User: The target is a lyase/dioxygenase from Halobacteria: MISPNAFFHVALKVPDVGEAVAFYREHLNGDLIEHEQPNEEATGATAVEHAALMVGDKHLYVFDRAPYEAAGLVDELPYGVLHFGYTVDDVDAAVADLADDVSFVMEPTVFGDLKVAFFEDPAGTRIELLEYVD

The starting minibinder is: ETLREKFLRRAEEIHEKSGNSPLVKVMLIEMLQQVSQADESKVEKGLKALEAIAQALFGGFDFEDDDQ

Where do they meet?

Model: The binder's second helix lies across target strands bearing Tyr61, His83 and Phe118, beside the target helix holding Pro67 and Tyr68. Its first helix covers target Phe111, and its third reaches target Thr46 and Leu73. All structures and outcomes here are computational estimates, not measurements.

Each round is compared with the parent, the best design so far. Edited residues belong to the binder, and the partners they touch belong to the target.

User: What does glutamate 64 to asparagine do?

Model: Glu64 sits in a loop with no lasting target contact. The edit is predicted to be harmless. Asn64 finds no partner either, and the parent stays.

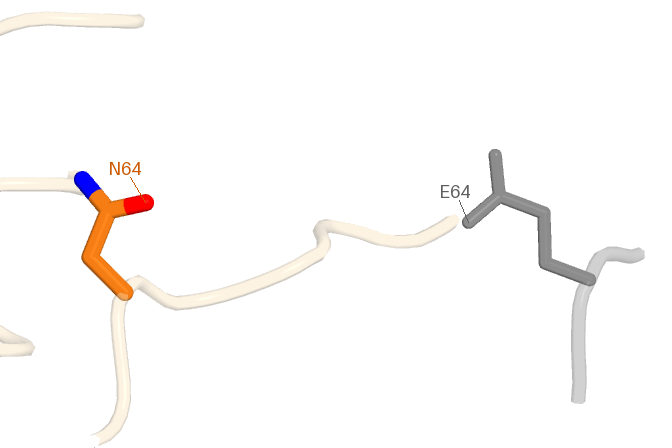
Glutamate 64 to asparagine, with no target residue nearby; close-ups show old side chains gray, new ones orange and target residues blue. Only one of the repeated predictions is pictured each time, with dashes for its possible hydrogen bonds; the text goes by what most predictions agree on, which may be fewer bonds.

User: What about leucine 23 to methionine, valine 26 to leucine, glutamine 33 to methionine and glycine 46 to lysine together?

Model: Leu23 touches target Glu34 and His50, Val26 meets Tyr61, and Gly46 grazes Leu73. Gln33 rests on Met106 and Phe118 and hydrogen-bonds to Arg126. The variant ranks far worse. It has no reliable placement, so no single edit can be blamed.

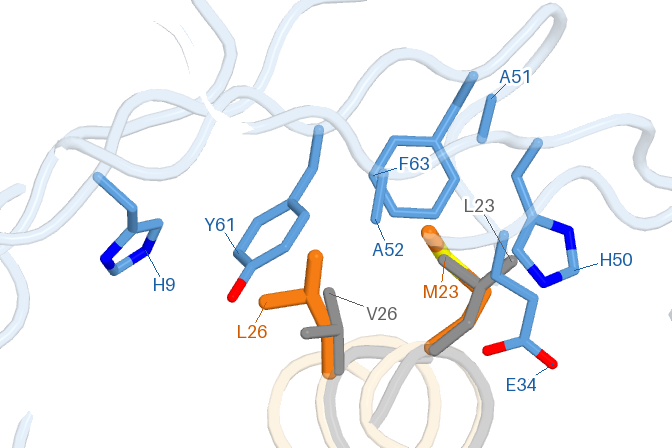
Leucine 23 to methionine and valine 26 to leucine, overlaid on the parent's pose near target His50 and Tyr61.

User: And isoleucine 53 to phenylalanine?

Model: Ile53, in the third helix, leans on Thr46. The predicted effect is negative. Phe53 only brushes Ala45 and Thr46, and neighboring contacts shift, suggesting that the ring fits this edge poorly.

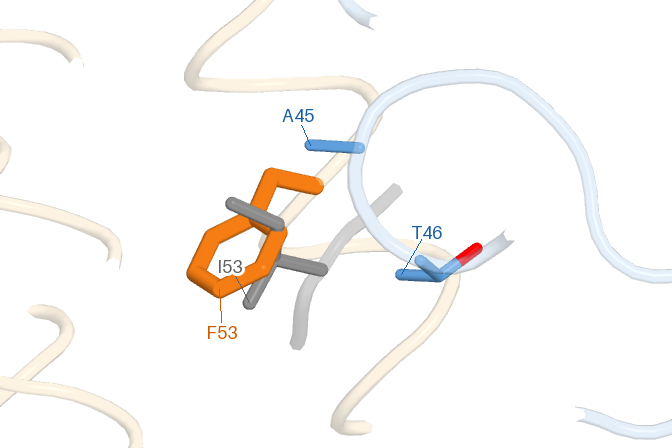
Isoleucine 53 to phenylalanine, by target Ala45 and Thr46.

User: How does glycine 46 to isoleucine fare?

Model: Gly46, in the same helix, just reaches Leu73. This is predicted to bind worse. The pose becomes uncertain, perhaps because there is little room for a side chain here.

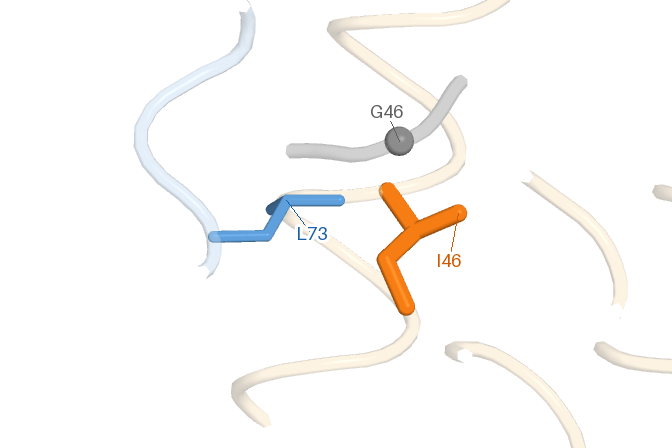
Glycine 46 to isoleucine, by target Leu73.

User: Next are leucine 8 to tryptophan, glutamate 12 to tyrosine, leucine 23 to aspartate and glutamine 33 to tyrosine.

Model: Leu8 and Glu12 cover Phe111, with Leu8 also on Thr109. Leu23 meets target Glu34 and His50, and Gln33 meets Met106, Phe118 and Arg126. The set is a large predicted loss, with no dependable pose. Three bulky rings could crowd the interface, and Asp23 could repel target Glu34.

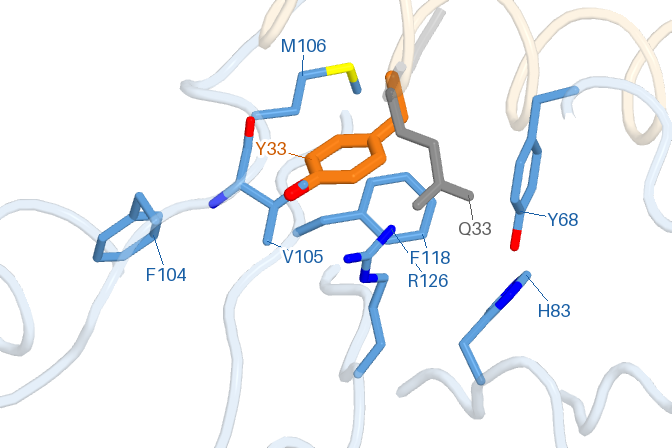
Glutamine 33 to tyrosine, overlaid on the parent's pose near target Met106, Phe118 and Arg126.

User: What about glutamine 33 to methionine alone?

Model: Gln33, in the second helix, touches Met106 and Phe118 and hydrogen-bonds to Arg126. The variant ranks better and becomes the parent. Met33 lies against Tyr68, Val105, Phe118 and Arg126, while binder Gln34 gains Leu73 and Val74. Binder Glu30 gains Phe63 but loses its hydrogen bond to His83. Flexible nonpolar packing seems to outweigh the lost hydrogen bonds.

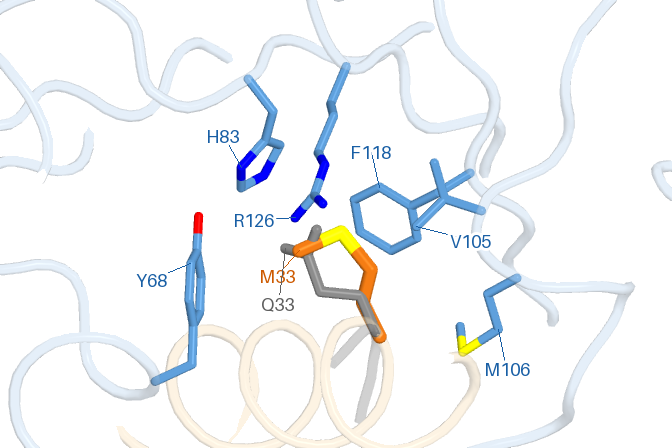
Glutamine 33 to methionine, among target Tyr68, Val105, Phe118 and Arg126.

User: Glycine 60 to asparagine?

Model: Gly60 is a loop residue with no steady partner. The ranking hardly moves. Asn60 has none either, and the edit is dropped.

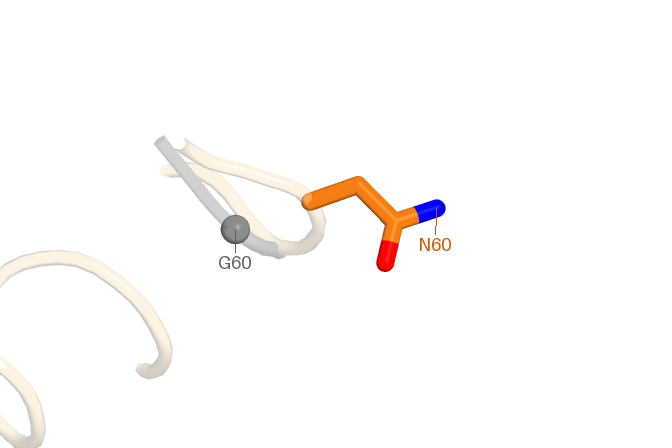
Glycine 60 to asparagine, with no target residue nearby.

User: And glutamate 30 to methionine?

Model: Glu30 lies against Phe63, Tyr68 and His83. The edit is predicted to be helpful and is carried forward. Met30 keeps those partners and adds Pro67. These rings probably suit a nonpolar chain better than a carboxylate, which is costly to strip of water.

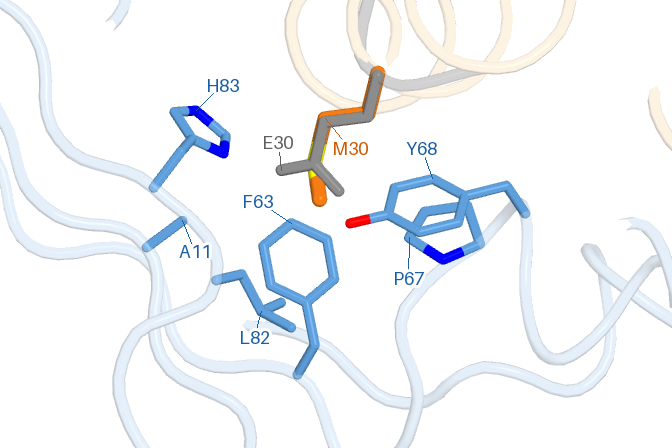
Glutamate 30 to methionine, among target Phe63, Pro67, Tyr68 and His83.

User: What of alanine 11 to leucine, glutamate 12 to lysine, leucine 23 to aspartate and lysine 42 to glutamate?

Model: Ala11 and Glu12 touch Phe111, and Leu23 touches target Glu34 and His50. Lys42 rests on Leu73 and hydrogen-bonds to its backbone. The variant is predicted to bind far worse and has no trustworthy pose. Asp23 is again a suspect, and Glu42 cannot donate lysine's hydrogen bond, but neither is tested alone.

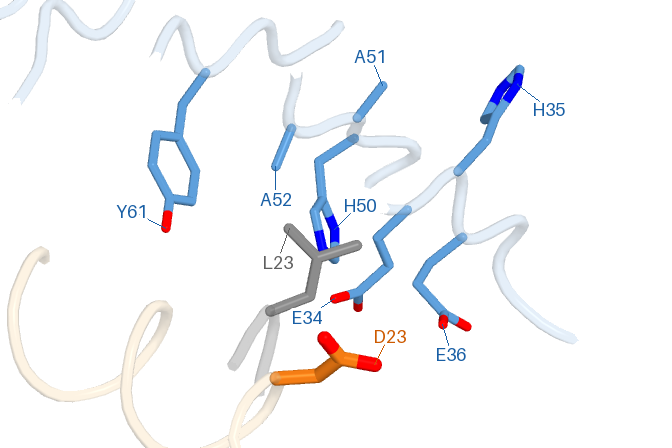
Leucine 23 to aspartate, near target Glu34 and His50.

User: How about methionine 33 to isoleucine?

Model: Met33 spans Tyr68, Val105, Phe118 and Arg126. The predicted effect is strongly negative. Ile33 retains only Phe118. Being nonpolar is apparently not enough, as the shorter, branched chain lacks methionine's reach.

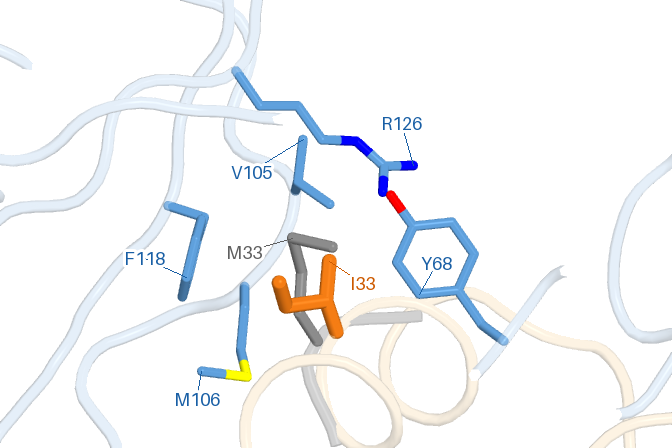
Methionine 33 to isoleucine, near target Tyr68, Val105, Phe118 and Arg126.

User: Valine 26 to leucine by itself?

Model: Val26 sits on Tyr61. The predicted effect is neutral, so valine stays. Leu26 also reaches Phe63, but either aliphatic chain seems adequate.

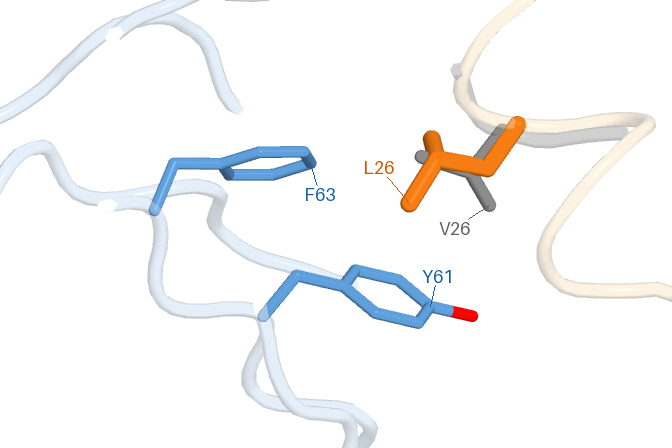
Valine 26 to leucine, by target Tyr61 and Phe63.

User: Now take leucine 23 to methionine, leucine 28 to phenylalanine, glutamine 34 to glutamate and serine 36 to glutamine.

Model: Along the second helix, Leu23 touches target Glu34 and His50, and Leu28 touches Phe111. Gln34 meets Tyr68, Leu73 and Val74 and hydrogen-bonds to Arg126. Ser36 touches Met106 and hydrogen-bonds to the Val105 backbone. Together the edits bring a predicted gain, making this the parent.

Met23 adds Ala52, Tyr61 and Phe63, Phe28 stays on Phe111, and binder Glu34 forms a salt bridge with Arg126. Gln36 hydrogen-bonds to Thr109 instead of Val105. Binder Met27 gains partners while binder Met31 loses some. Wider packing and the charge pair may both help, but the credit cannot be divided.

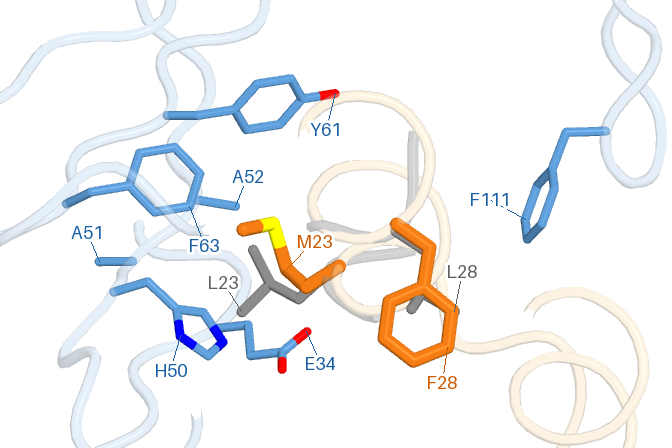
Leucine 23 to methionine and leucine 28 to phenylalanine, with target His50, Tyr61, Phe63 and Phe111.

User: What does alanine 49 to glutamine do?

Model: Ala49, in the third helix, touches Ala71. The variant ranks about the same and is not kept. Gln49 adds packing and a hydrogen bond to the Ala45 backbone, which may merely replace one to water.

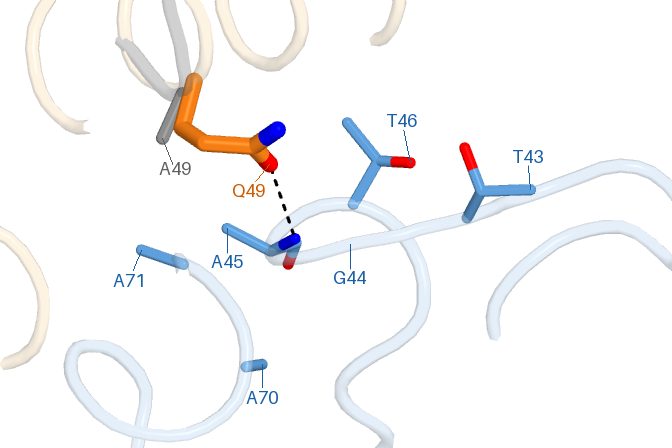
Alanine 49 to glutamine, near target Ala45 and Ala71.

User: Serine 21 to lysine?

Model: Ser21 lies in a loop without a steady partner. Predicted binding is essentially unchanged, and serine stays. Lys21 also has no partner, though binder Glu12 gains a hydrogen bond to the Gly112 backbone.

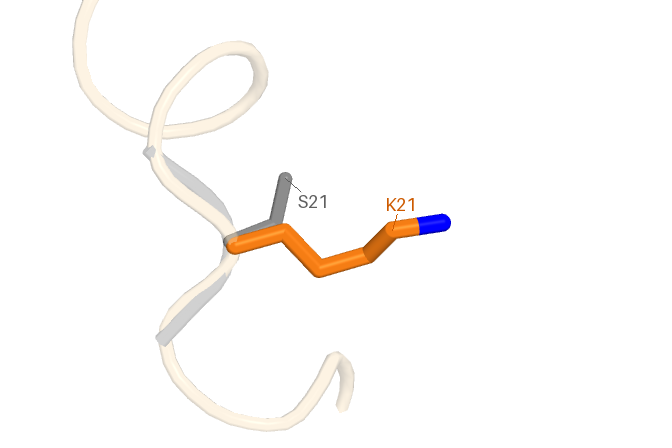
Serine 21 to lysine, with no target residue nearby.

User: And glutamate 12 to proline?

Model: Glu12 rests on Phe111 from the first helix. The edit is predicted to be harmful. Pro12 still touches that ring, but binder Leu8 no longer does. Proline lacks a backbone amide hydrogen and probably distorts the helix.

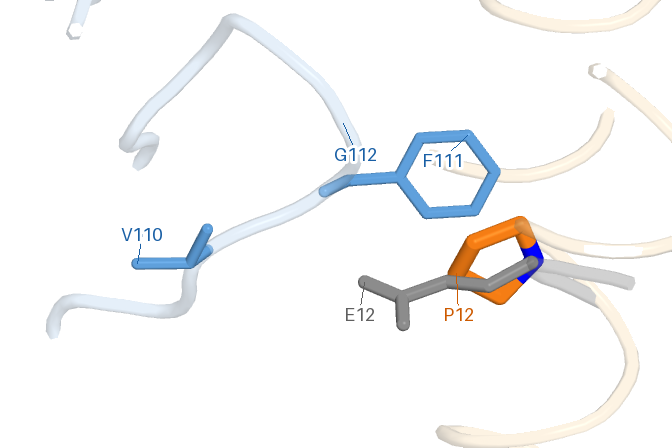
Glutamate 12 to proline, by target Phe111.

User: What about methionine 27 to isoleucine?

Model: Met27 contacts Val48, His50, Phe63 and Pro67. The variant ranks level with the parent, which stays. Ile27 loses only Val48, so reach seems less important here than at position 33.

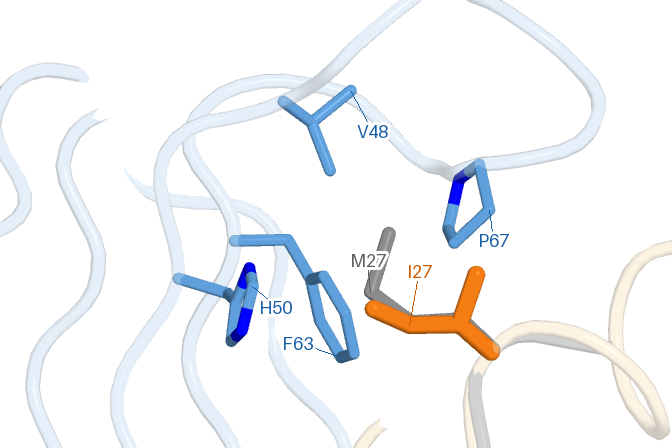
Methionine 27 to isoleucine, among target Val48, His50, Phe63 and Pro67.

User: And methionine 23 to leucine, lysine 25 to arginine, methionine 30 to glutamine and glutamate 34 to glutamine?

Model: Met23 and Met30 cover the patch around Phe63, while Lys25 pairs with Asp113 and binder Glu34 with Arg126. This set ranks far worse. Arg25 keeps its salt bridge, but Gln34 makes only a hydrogen bond to Arg126. Binder Leu23, Gln30 and Met27 all lose Phe63, and Gln36 loses its bond to Thr109. Uncovering Phe63 and removing a charge pair plausibly both contribute.

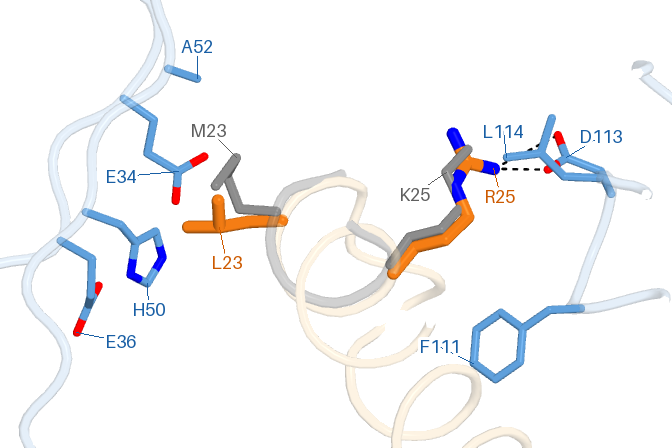
Methionine 23 to leucine and lysine 25 to arginine, with target His50, Phe111 and Asp113.

User: Which design is best overall?

Model: The one from round 12, carrying Met23, Phe28, Met30, Met33, Glu34 and Gln36. It is predicted to bind far better than the start, with a confidently modelled interface: ETLREKFLRRAEEIHEKSGNSPMVKVMFIMMLMEVQQADESKVEKGLKALEAIAQALFGGFDFEDDDQ

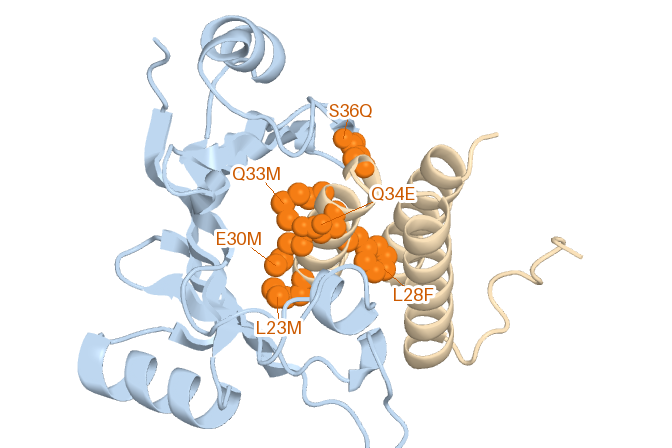
The final complex, with the target pale blue, the binder pale orange and changed side chains as orange spheres.

User: So what does this target want?

Model: The predictions favor long, flexible, nonpolar side chains on the binder's second helix. The clearest cases are Met30, against target Phe63, Tyr68 and His83, and Met33, reaching target Tyr68, Val105 and Phe118. Binder Met23, Phe28, Gln36 and Glu34, which pairs with target Arg126, are supported only as a group. The best design also keeps its first helix over target Phe111 and binder Lys25 paired with target Asp113. Binder positions 26 and 27 tolerate the aliphatic swaps tried, while the loop edits offer nothing.

In the binder, the predictions argue against isoleucine at 33 or 46, phenylalanine at 53 and proline at 12. Aspartate at 23 also looks risky, though it appears only alongside other edits.